The starting design is a 120-residue nanobody modelled against dodecin. Its CDR3 loop runs alongside a strand of the target and reaches an adjacent helix, while CDR1 and CDR2 rest on the neighbouring sheet surface. All structures here are computed, and every effect on binding is a prediction drawn from them.

Target sequence: MAVLKVIEVLSNSDKSWEDATKKAVKEASKTVKNIRSVYVQDQSAIVNGDDVTEFRVALKLTFEVK

Starting nanobody: QVQLQESGGGLVQAGGSLRLSCAASGSTSGLLYMGWYRQAPGKEREQVAGITYNGRTYYADSVKGRFTISRDNDTVYLQMNSLKPEDTAVYYCAASEFFLSFPSSDYDYWGQGTQVTVSS

Here is the predicted structure of the unmutated complex.
């Protein structure tokens, strides 16, 4: 029986929210198999001076447990 | 680099309480998660509790209702009530710039540990 499960993942990037998301999936795949989809729960950023220096994502990953 | 310093461990009678503290110092702006792990002799290190930068908390089933994690800036606290002999372990603070809610991922930074001993 196939079961879908959802986990929360937090990740960041100094480049973009897209990069943070891609890195999160890649890193999670080292321990979580059969990742099927990503839902972006939140995006936020850290500002230093006049610059955005860190992009943060909170994600829900759906994976299949067989 | 981030340094983690645990404190608050010690010897306590069963049914008693302890409060552990973990202070993070250094380049702490990238930390997304801080948590507590424990390792008893001859056992695998296990997650006890954790807290994310946005306030979400996680607890092992064995400690739910007895332990409470909280955070004040770069310091994380673990209030341990109704302690049992099976809670005896070295307790480690851990922090990460990446977080998986389950299963646990490797963590970037670890403290040196503080001993908690619960006598019957």
């Amino acid at each position: 029986m196939a079961v879908l499960k959802v986990i929360e993942v937090l990740s960041n990037s100094d480049k973009s929210w897209e990069d943070a998301t891609k890195k999160a999936v890649k890193e999670a795949s080292k321990t979580v198999k059969n990742i099927r989809s990503v839902y972006v729960q939140d995006q936020s950023a850290i500002v230093n001076g006049d610059d955005v220096t860190e992009f943060r994502v909170a994600l829900k990953l759906t994976f299949e447990v067989k | 680099q981030v340094q983690l310093q645990e404190s608050g461990g010690g010897l306590v009678q069963a049914g008693g309480s302890l409060r552990l503290s973990c202070a993070a110092s250094g380049s702490t702006s990238g930390l997304l998660y801080m948590g507590w792990y424990r390792q008893a002799p001859g056992k695998e290190r296990e997650q006890v509790a954790g807290i994310t930068y946005n306030g979400r908390t996680y607890y092992a089933d064995s400690v739910k209702g007895r332990f409470t994690i909280s955070r004040d800036n770069d310091t994380v606290y673990l209030q341990m009530n109704s302690l049992k002999p099976e809670d005896t372990a070295v307790y480690y603070c851990a922090a990460s710039e990446f977080f998986l809610s389950f299963p646990s991922s490797d963590y970037d930074y670890w403290g040196q540990g503080t001993q908690v001993t619960v006598s019957s």

Numbering is sequential along each chain rather than following an antibody scheme. In CDR3, the binder's Phe99 and Ser101 form backbone hydrogen bonds with target Leu10 and Glu8, while its Phe98 and Leu100 lie between that strand and the helix. Each design modifies the parent sequence, meaning the best one so far, and all mutations are in the binder.

The first design combines Phe98→Gln and Phe99→Met. Phe98 lies against target Val9, Ser11, Ala24, Glu27 and Ala28, and Phe99 against Leu10. The pair yields a looser predicted binder, with no reliable pose. Losing both rings plausibly removes much nonpolar contact, though their contributions cannot be separated.

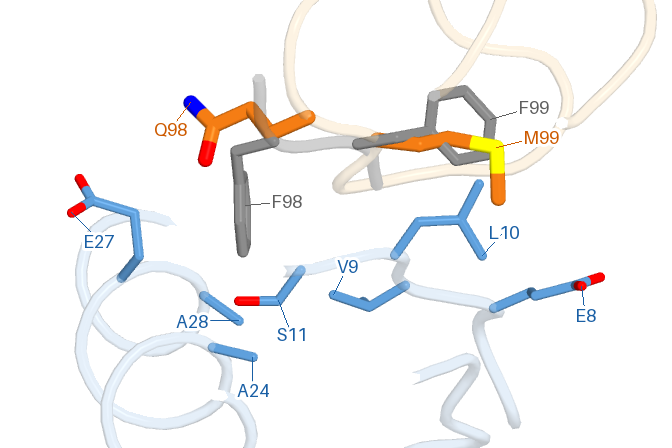
Phe98→Gln and Phe99→Met near target Val9, Leu10 and Glu27, with old side chains gray, new ones orange and target residues blue. These views use one predicted model apiece and draw its polar contacts as dashes; a bond that most other predictions lack is treated as absent in the text.

When Phe99→Tyr and Ser101→Val are introduced at the residues that pair with target Leu10 and Glu8, predicted binding weakens and the placement becomes uncertain. Valine lacks the hydroxyl that serine can offer the Glu8 backbone, while tyrosine adds one beside a nonpolar leucine; either could be responsible.

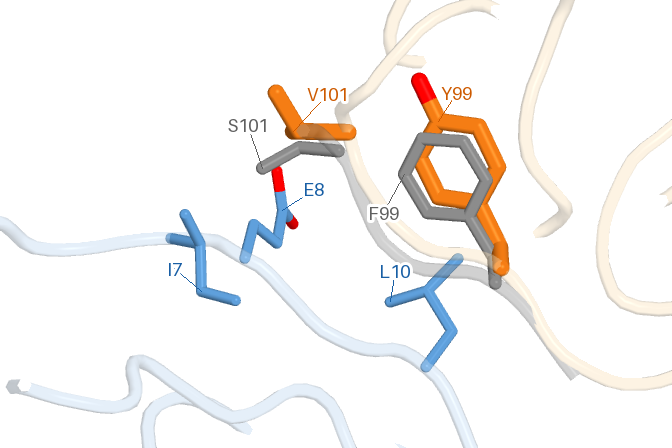
Phe99→Tyr and Ser101→Val beside target Ile7, Glu8 and Leu10.

The next design carries Gly30→Arg, Tyr53→Phe and Phe98→Met. Gly30 makes a backbone hydrogen bond to target Asn12, Tyr53 covers target Leu10 and Arg56, and Phe98 bridges strand and helix. The predicted verdict is little change, and the parent sequence stays. Arg30 adds a hydrogen bond to Asn12 but approaches the like-charged target Lys23, and binder Asn54 bonds to target Asp42. Phe53 loses Leu10, and Met98 keeps only Ser11 and Glu27, so gains and losses may cancel.

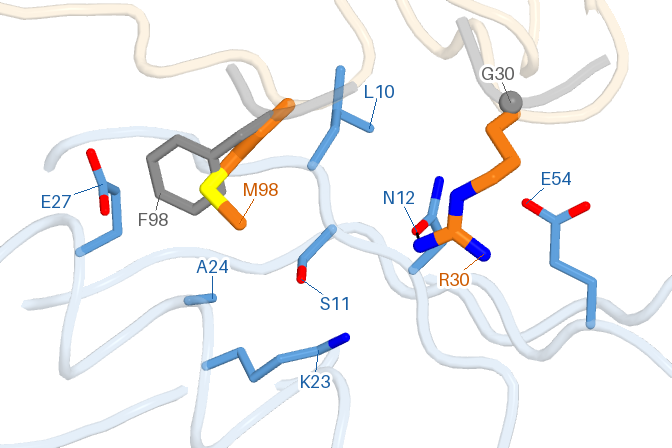
Phe98→Met and Gly30→Arg with target Ser11, Asn12, Lys23 and Glu27.

Leu32→Arg, Phe98→Leu and Leu100→Thr alter Leu32, which sits among target Leu10, Ser11, Asn12 and Arg56, and both side chains that contact target Val9 and Ala28. The computed change in binding is a decrease, and no dependable pose emerges. A positive charge near target Arg56 and thinner packing against the helix are both plausible costs.

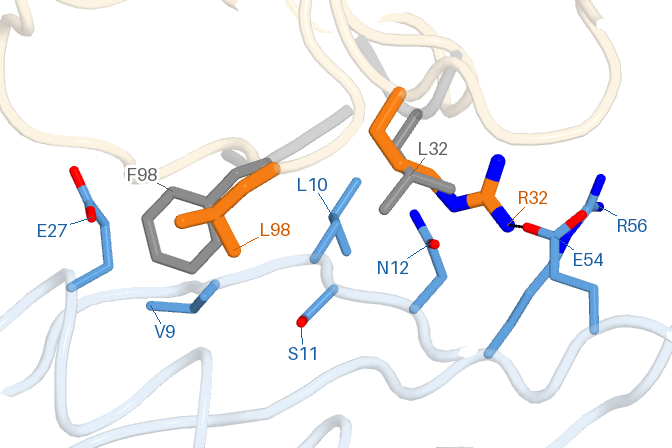
Phe98→Leu and Leu32→Arg near target Val9, Leu10, Glu27 and Arg56.

The binder is next altered by Arg56→Tyr, Phe98→Asp and Pro103→Trp. Its own Arg56 forms a salt bridge with target Glu8 while lying near Lys60, Phe98 rests on the strand and helix, and Pro103 grazes target Thr31. Its predicted grip loosens, leaving the pose in doubt. Aspartate would bring a negative charge to a largely nonpolar site beside Glu27, although the other mutations may contribute.

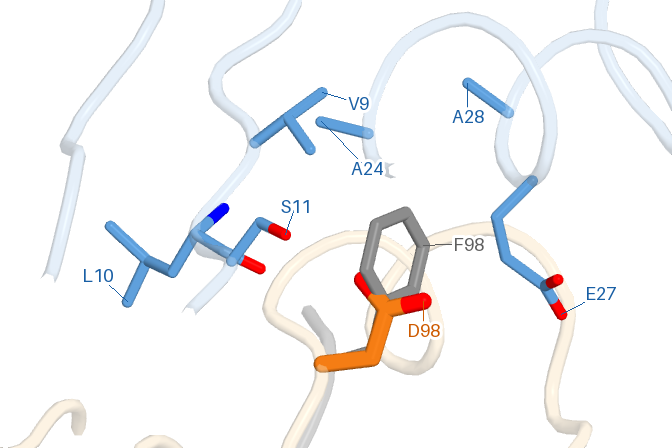
Phe98→Asp, laid onto the earlier design's pose, near target Val9, Ala24, Glu27 and Ala28.

Phe99→Leu, applied alone to the residue covering target Leu10, yields a looser predicted binder that cannot be placed with confidence. Leucine is hydrophobic and can make the same backbone bonds, so the size or flat shape of the phenyl ring probably matters.

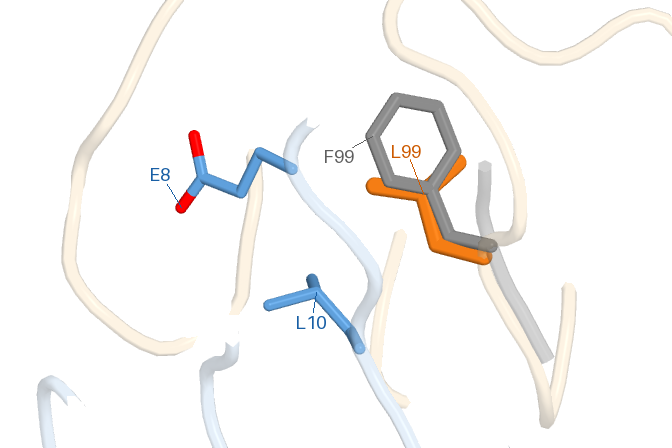
Phe99→Leu beside target Glu8 and Leu10.

When Gly30→Arg is introduced by itself, at the backbone contact with target Asn12, predicted binding improves, and this design becomes the parent sequence. Arg30 keeps that bond, adds another to Asn12, and lies against both Asn12 and the acidic target Glu54; binder Phe102 also meets target Phe63. The long, positive side chain seems to reach surface that glycine cannot. In hindsight, its earlier companions, Tyr53→Phe and Phe98→Met, probably offset its benefit.

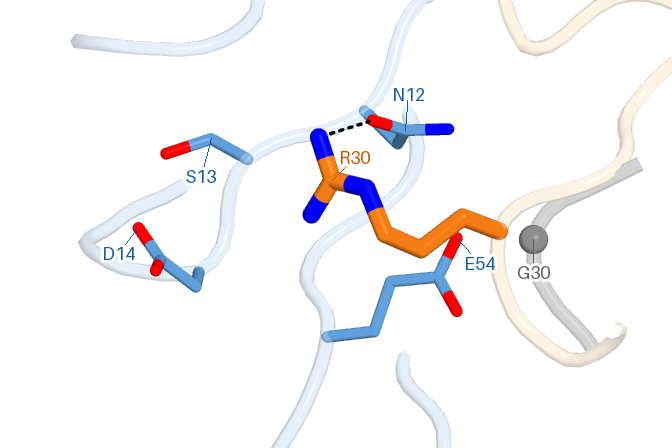
Gly30→Arg with target Asn12, Ser13, Asp14 and Glu54.

Asn54→Arg and Leu100→Ile follow. Asn54 only skims target Glu8 and Ala58, whereas Leu100 now contacts Val9, Ala28 and Thr31. The prediction is stronger binding, and both mutations are carried forward. Arg54 forms a salt bridge with target Asp42 and rests on Ala58, while Ile100 exchanges Thr31 for Ile7 on the strand. Charge pairing and a better fit of the branched side chain are both reasonable explanations, and neither is isolated.

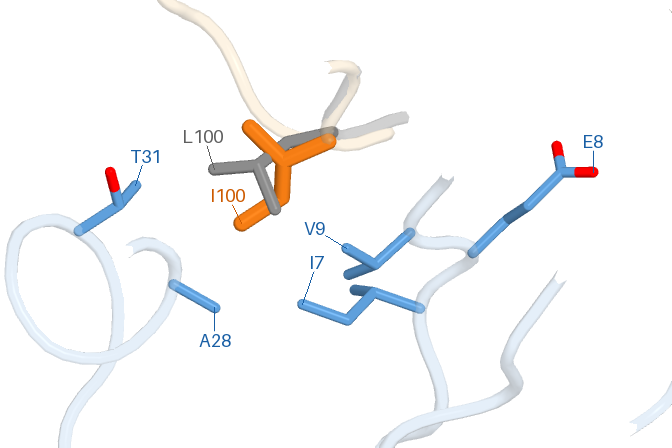
Leu100→Ile among target Ile7, Val9, Ala28 and Thr31.

Ser104→Leu and Ser105→Thr replace CDR3 residues with no lasting target contact. Computed binding increases, and both enter the parent sequence. Neither new side chain engages the target, but binder Phe99 gains contact with target Glu8, and Pro103 with Thr31. An effect on loop shape is possible, though the contacts do not establish a cause.

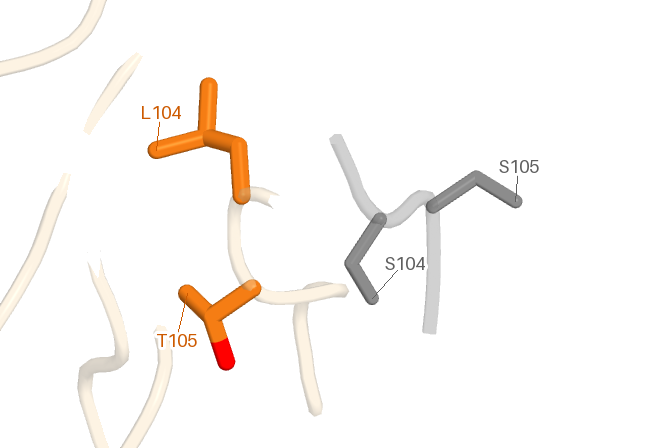
Ser104→Leu and Ser105→Thr, with the old binder laid onto the new pose and no target residue near enough to draw.

The binder is then altered by Tyr53→Thr, Glu97→Tyr and Phe98→Ala. Tyr53 covers target Leu10 and Arg56, Glu97 brushes Asn12, and Phe98 spans Val9 to the helix. Its predicted grip loosens sharply, and no trustworthy pose remains. Trading interface rings for small side chains probably leaves gaps that the new tyrosine cannot make up for.

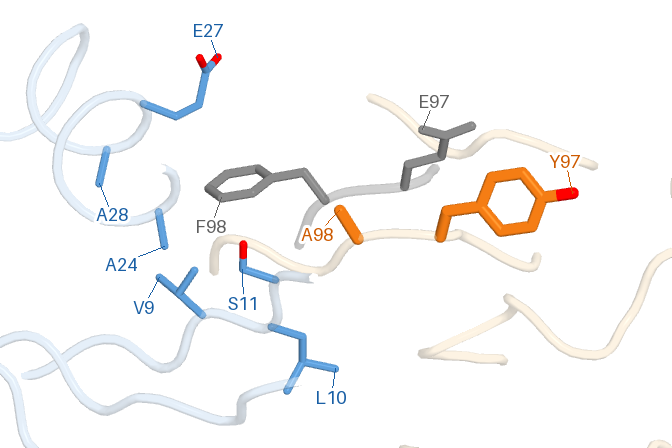
Phe98→Ala and Glu97→Tyr near target Val9, Ser11, Ala24 and Glu27.

Leu31→Ile and Glu97→Asn affect one residue without steady contact and one at the fringe of target Asn12. They yield a binder predicted to be about equivalent to the parent sequence, which is retained. Ile31 just reaches target Arg56 and Asn97 stays marginal, consistent with peripheral positions.

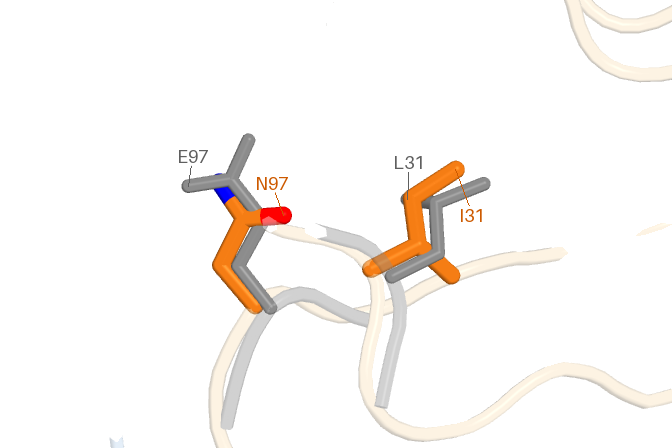
Glu97→Asn and Leu31→Ile, with no target residue close enough to be drawn.

Arg56→Ser, Ser96→Ala and Asp106→Glu come next. By now the binder's Arg56 only grazes target Glu8, and the other two make no steady contact. When they are introduced, predicted binding improves, and all three are kept. Ser56 is just as marginal, and Ala96 and Glu106 stay clear of the target, so direct contacts do not explain the gain. Removing a positive charge near binder Arg54 or target Lys60 might help.

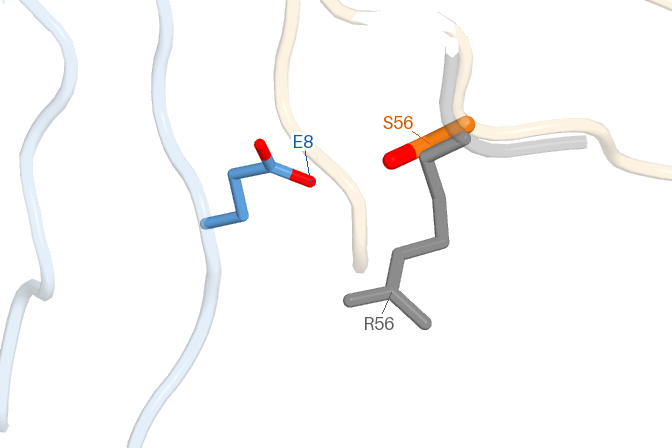
Arg56→Ser beside target Glu8.

Phe98→Leu and Ser101→Leu change the ring between strand and helix and the serine hydrogen-bonded to target Glu8. The predicted verdict is much weaker binding. Leu98 retains only Glu27, and Leu101 touches Ile7 but loses the bonds to Glu8. Binder Arg30, Arg54 and Ile100 also lose contacts, which suggests a shifted interface that small gains at target Asn12 and Glu27 do not repair.

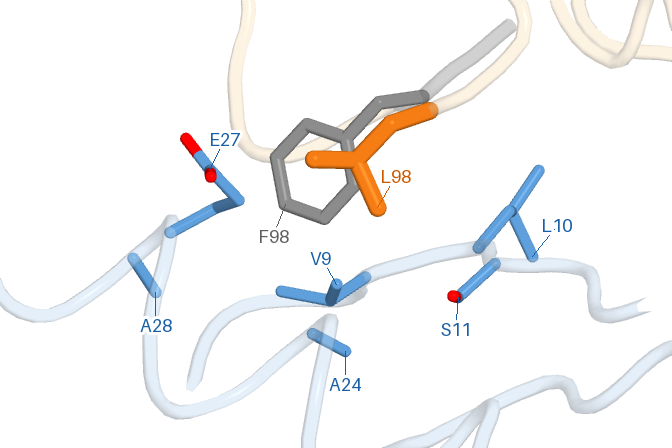
Phe98→Leu with target Val9, Ser11, Ala24, Glu27 and Ala28.

Ile100→Phe enlarges the side chain nestled against target Ile7, Val9 and Ala28. Computed binding shows a large decrease. The ring keeps Val9 and Ala28 but trades Ile7 for Glu27; binder Glu97 gains a backbone bond to target Asn12, while Arg30 leaves Glu54. The site appears to suit a compact aliphatic group, with a ring too bulky to sit the same way.

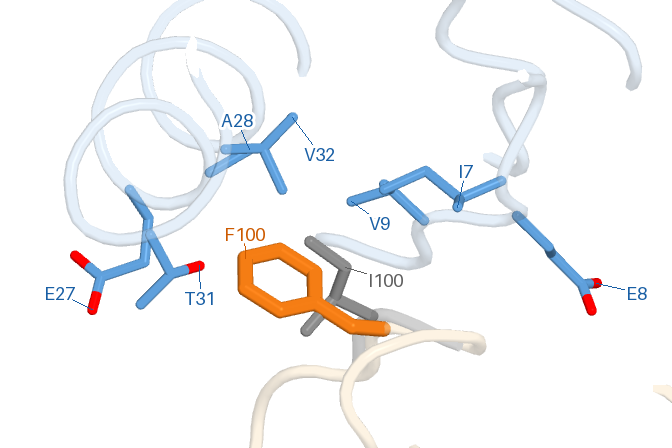
Ile100→Phe among target Ile7, Val9, Glu27 and Ala28.

The binder is altered by Phe99→Ser, at a residue now lying across target Glu8 and Leu10. Its predicted grip becomes far looser, and the model cannot settle on a pose. Serine can still offer backbone hydrogen bonds, so the strand pairing probably depends on the cover that the ring supplies.

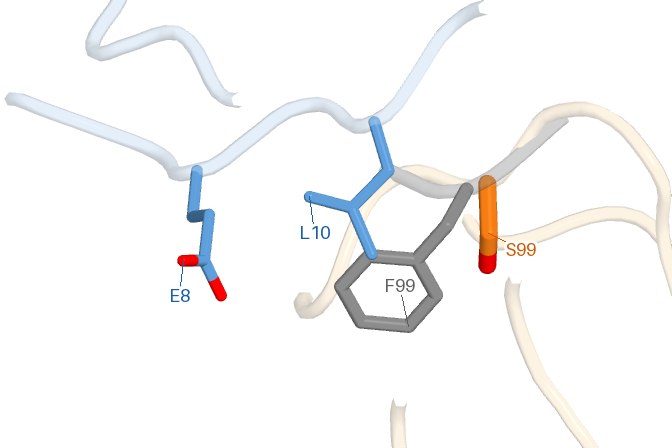
Phe99→Ser beside target Glu8 and Leu10.

Phe99→Met is paired with Phe102→Tyr, whose original ring lightly touches target Ile7, Val32 and Phe63. Together they yield a looser predicted binder. Met99 preserves the contacts of Phe99, and Tyr102 settles against Ile7 and Phe63. Elsewhere, binder Glu97 bonds to target Asn12, but Arg54 loses Leu10 and Tyr58 loses its hydrogen bond to Glu8. Flexible methionine may support these neighbours less well, although a role for Tyr102 cannot be excluded.

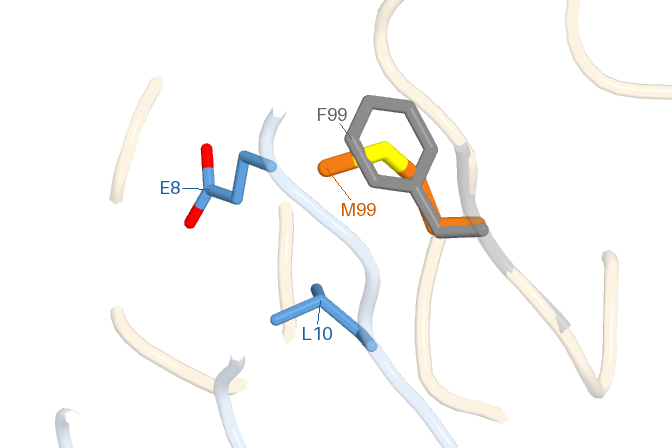
Phe99→Met next to target Glu8 and Leu10.

When Thr52→Leu and Ile100→Thr are introduced, replacing residues that rest on target Leu10 and on Ile7, Val9 and Ala28 respectively, predicted binding weakens greatly. Leu52 still meets Leu10, though binder Arg54 no longer does, and Glu97 again bonds to target Asn12. Thr100 keeps only Val9. Threonine is branched like isoleucine but smaller and polar, so it probably underfills the site; crowding by Leu52 may add to the loss.

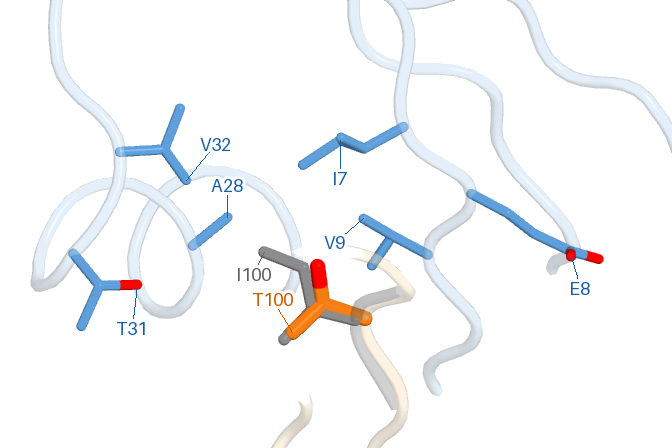
Ile100→Thr among target Ile7, Val9 and Ala28.

The best design overall carries Gly30→Arg, Asn54→Arg, Arg56→Ser, Ser96→Ala, Leu100→Ile, Ser104→Leu, Ser105→Thr and Asp106→Glu. It is predicted to bind far better than the starting nanobody, with a confidently modelled interface.

Best sequence: QVQLQESGGGLVQAGGSLRLSCAASGSTSRLLYMGWYRQAPGKEREQVAGITYRGSTYYADSVKGRFTISRDNDTVYLQMNSLKPEDTAVYYCAAAEFFISFPLTEYDYWGQGTQVTVSS

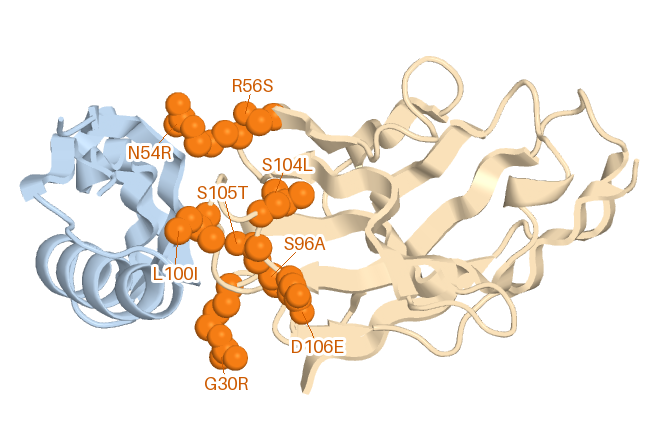
The whole final complex, with the target pale blue, the binder pale orange and side chains that differ from the start as orange spheres.

Against dodecin, the predictions favor a CDR3 that pairs its backbone with target Glu8 and Leu10 and supports that pairing with well-fitted side chains. In the binder, this means phenylalanine at 98 between strand and helix, phenylalanine at 99 over Glu8 and Leu10, isoleucine at 100 against Ile7, Val9 and Ala28, and a small hydrogen-bonding serine at 101. The evidence is most direct at 99 and 100, where single mutations were examined.

Around this core, the favored design keeps binder Leu32, Thr52 and Tyr53 on target Leu10, and Tyr58 bonded to Glu8. It places arginines by acidic target residues, Arg30 against Glu54 and Arg54 in salt bridges with Glu8 and Asp42. The predictions argue against replacing the rings at 98 and 99, putting an aromatic or small polar residue at 100, or making 101 hydrophobic. Positions with little target contact appear more tolerant, and changes there can improve predicted binding without an evident direct interaction.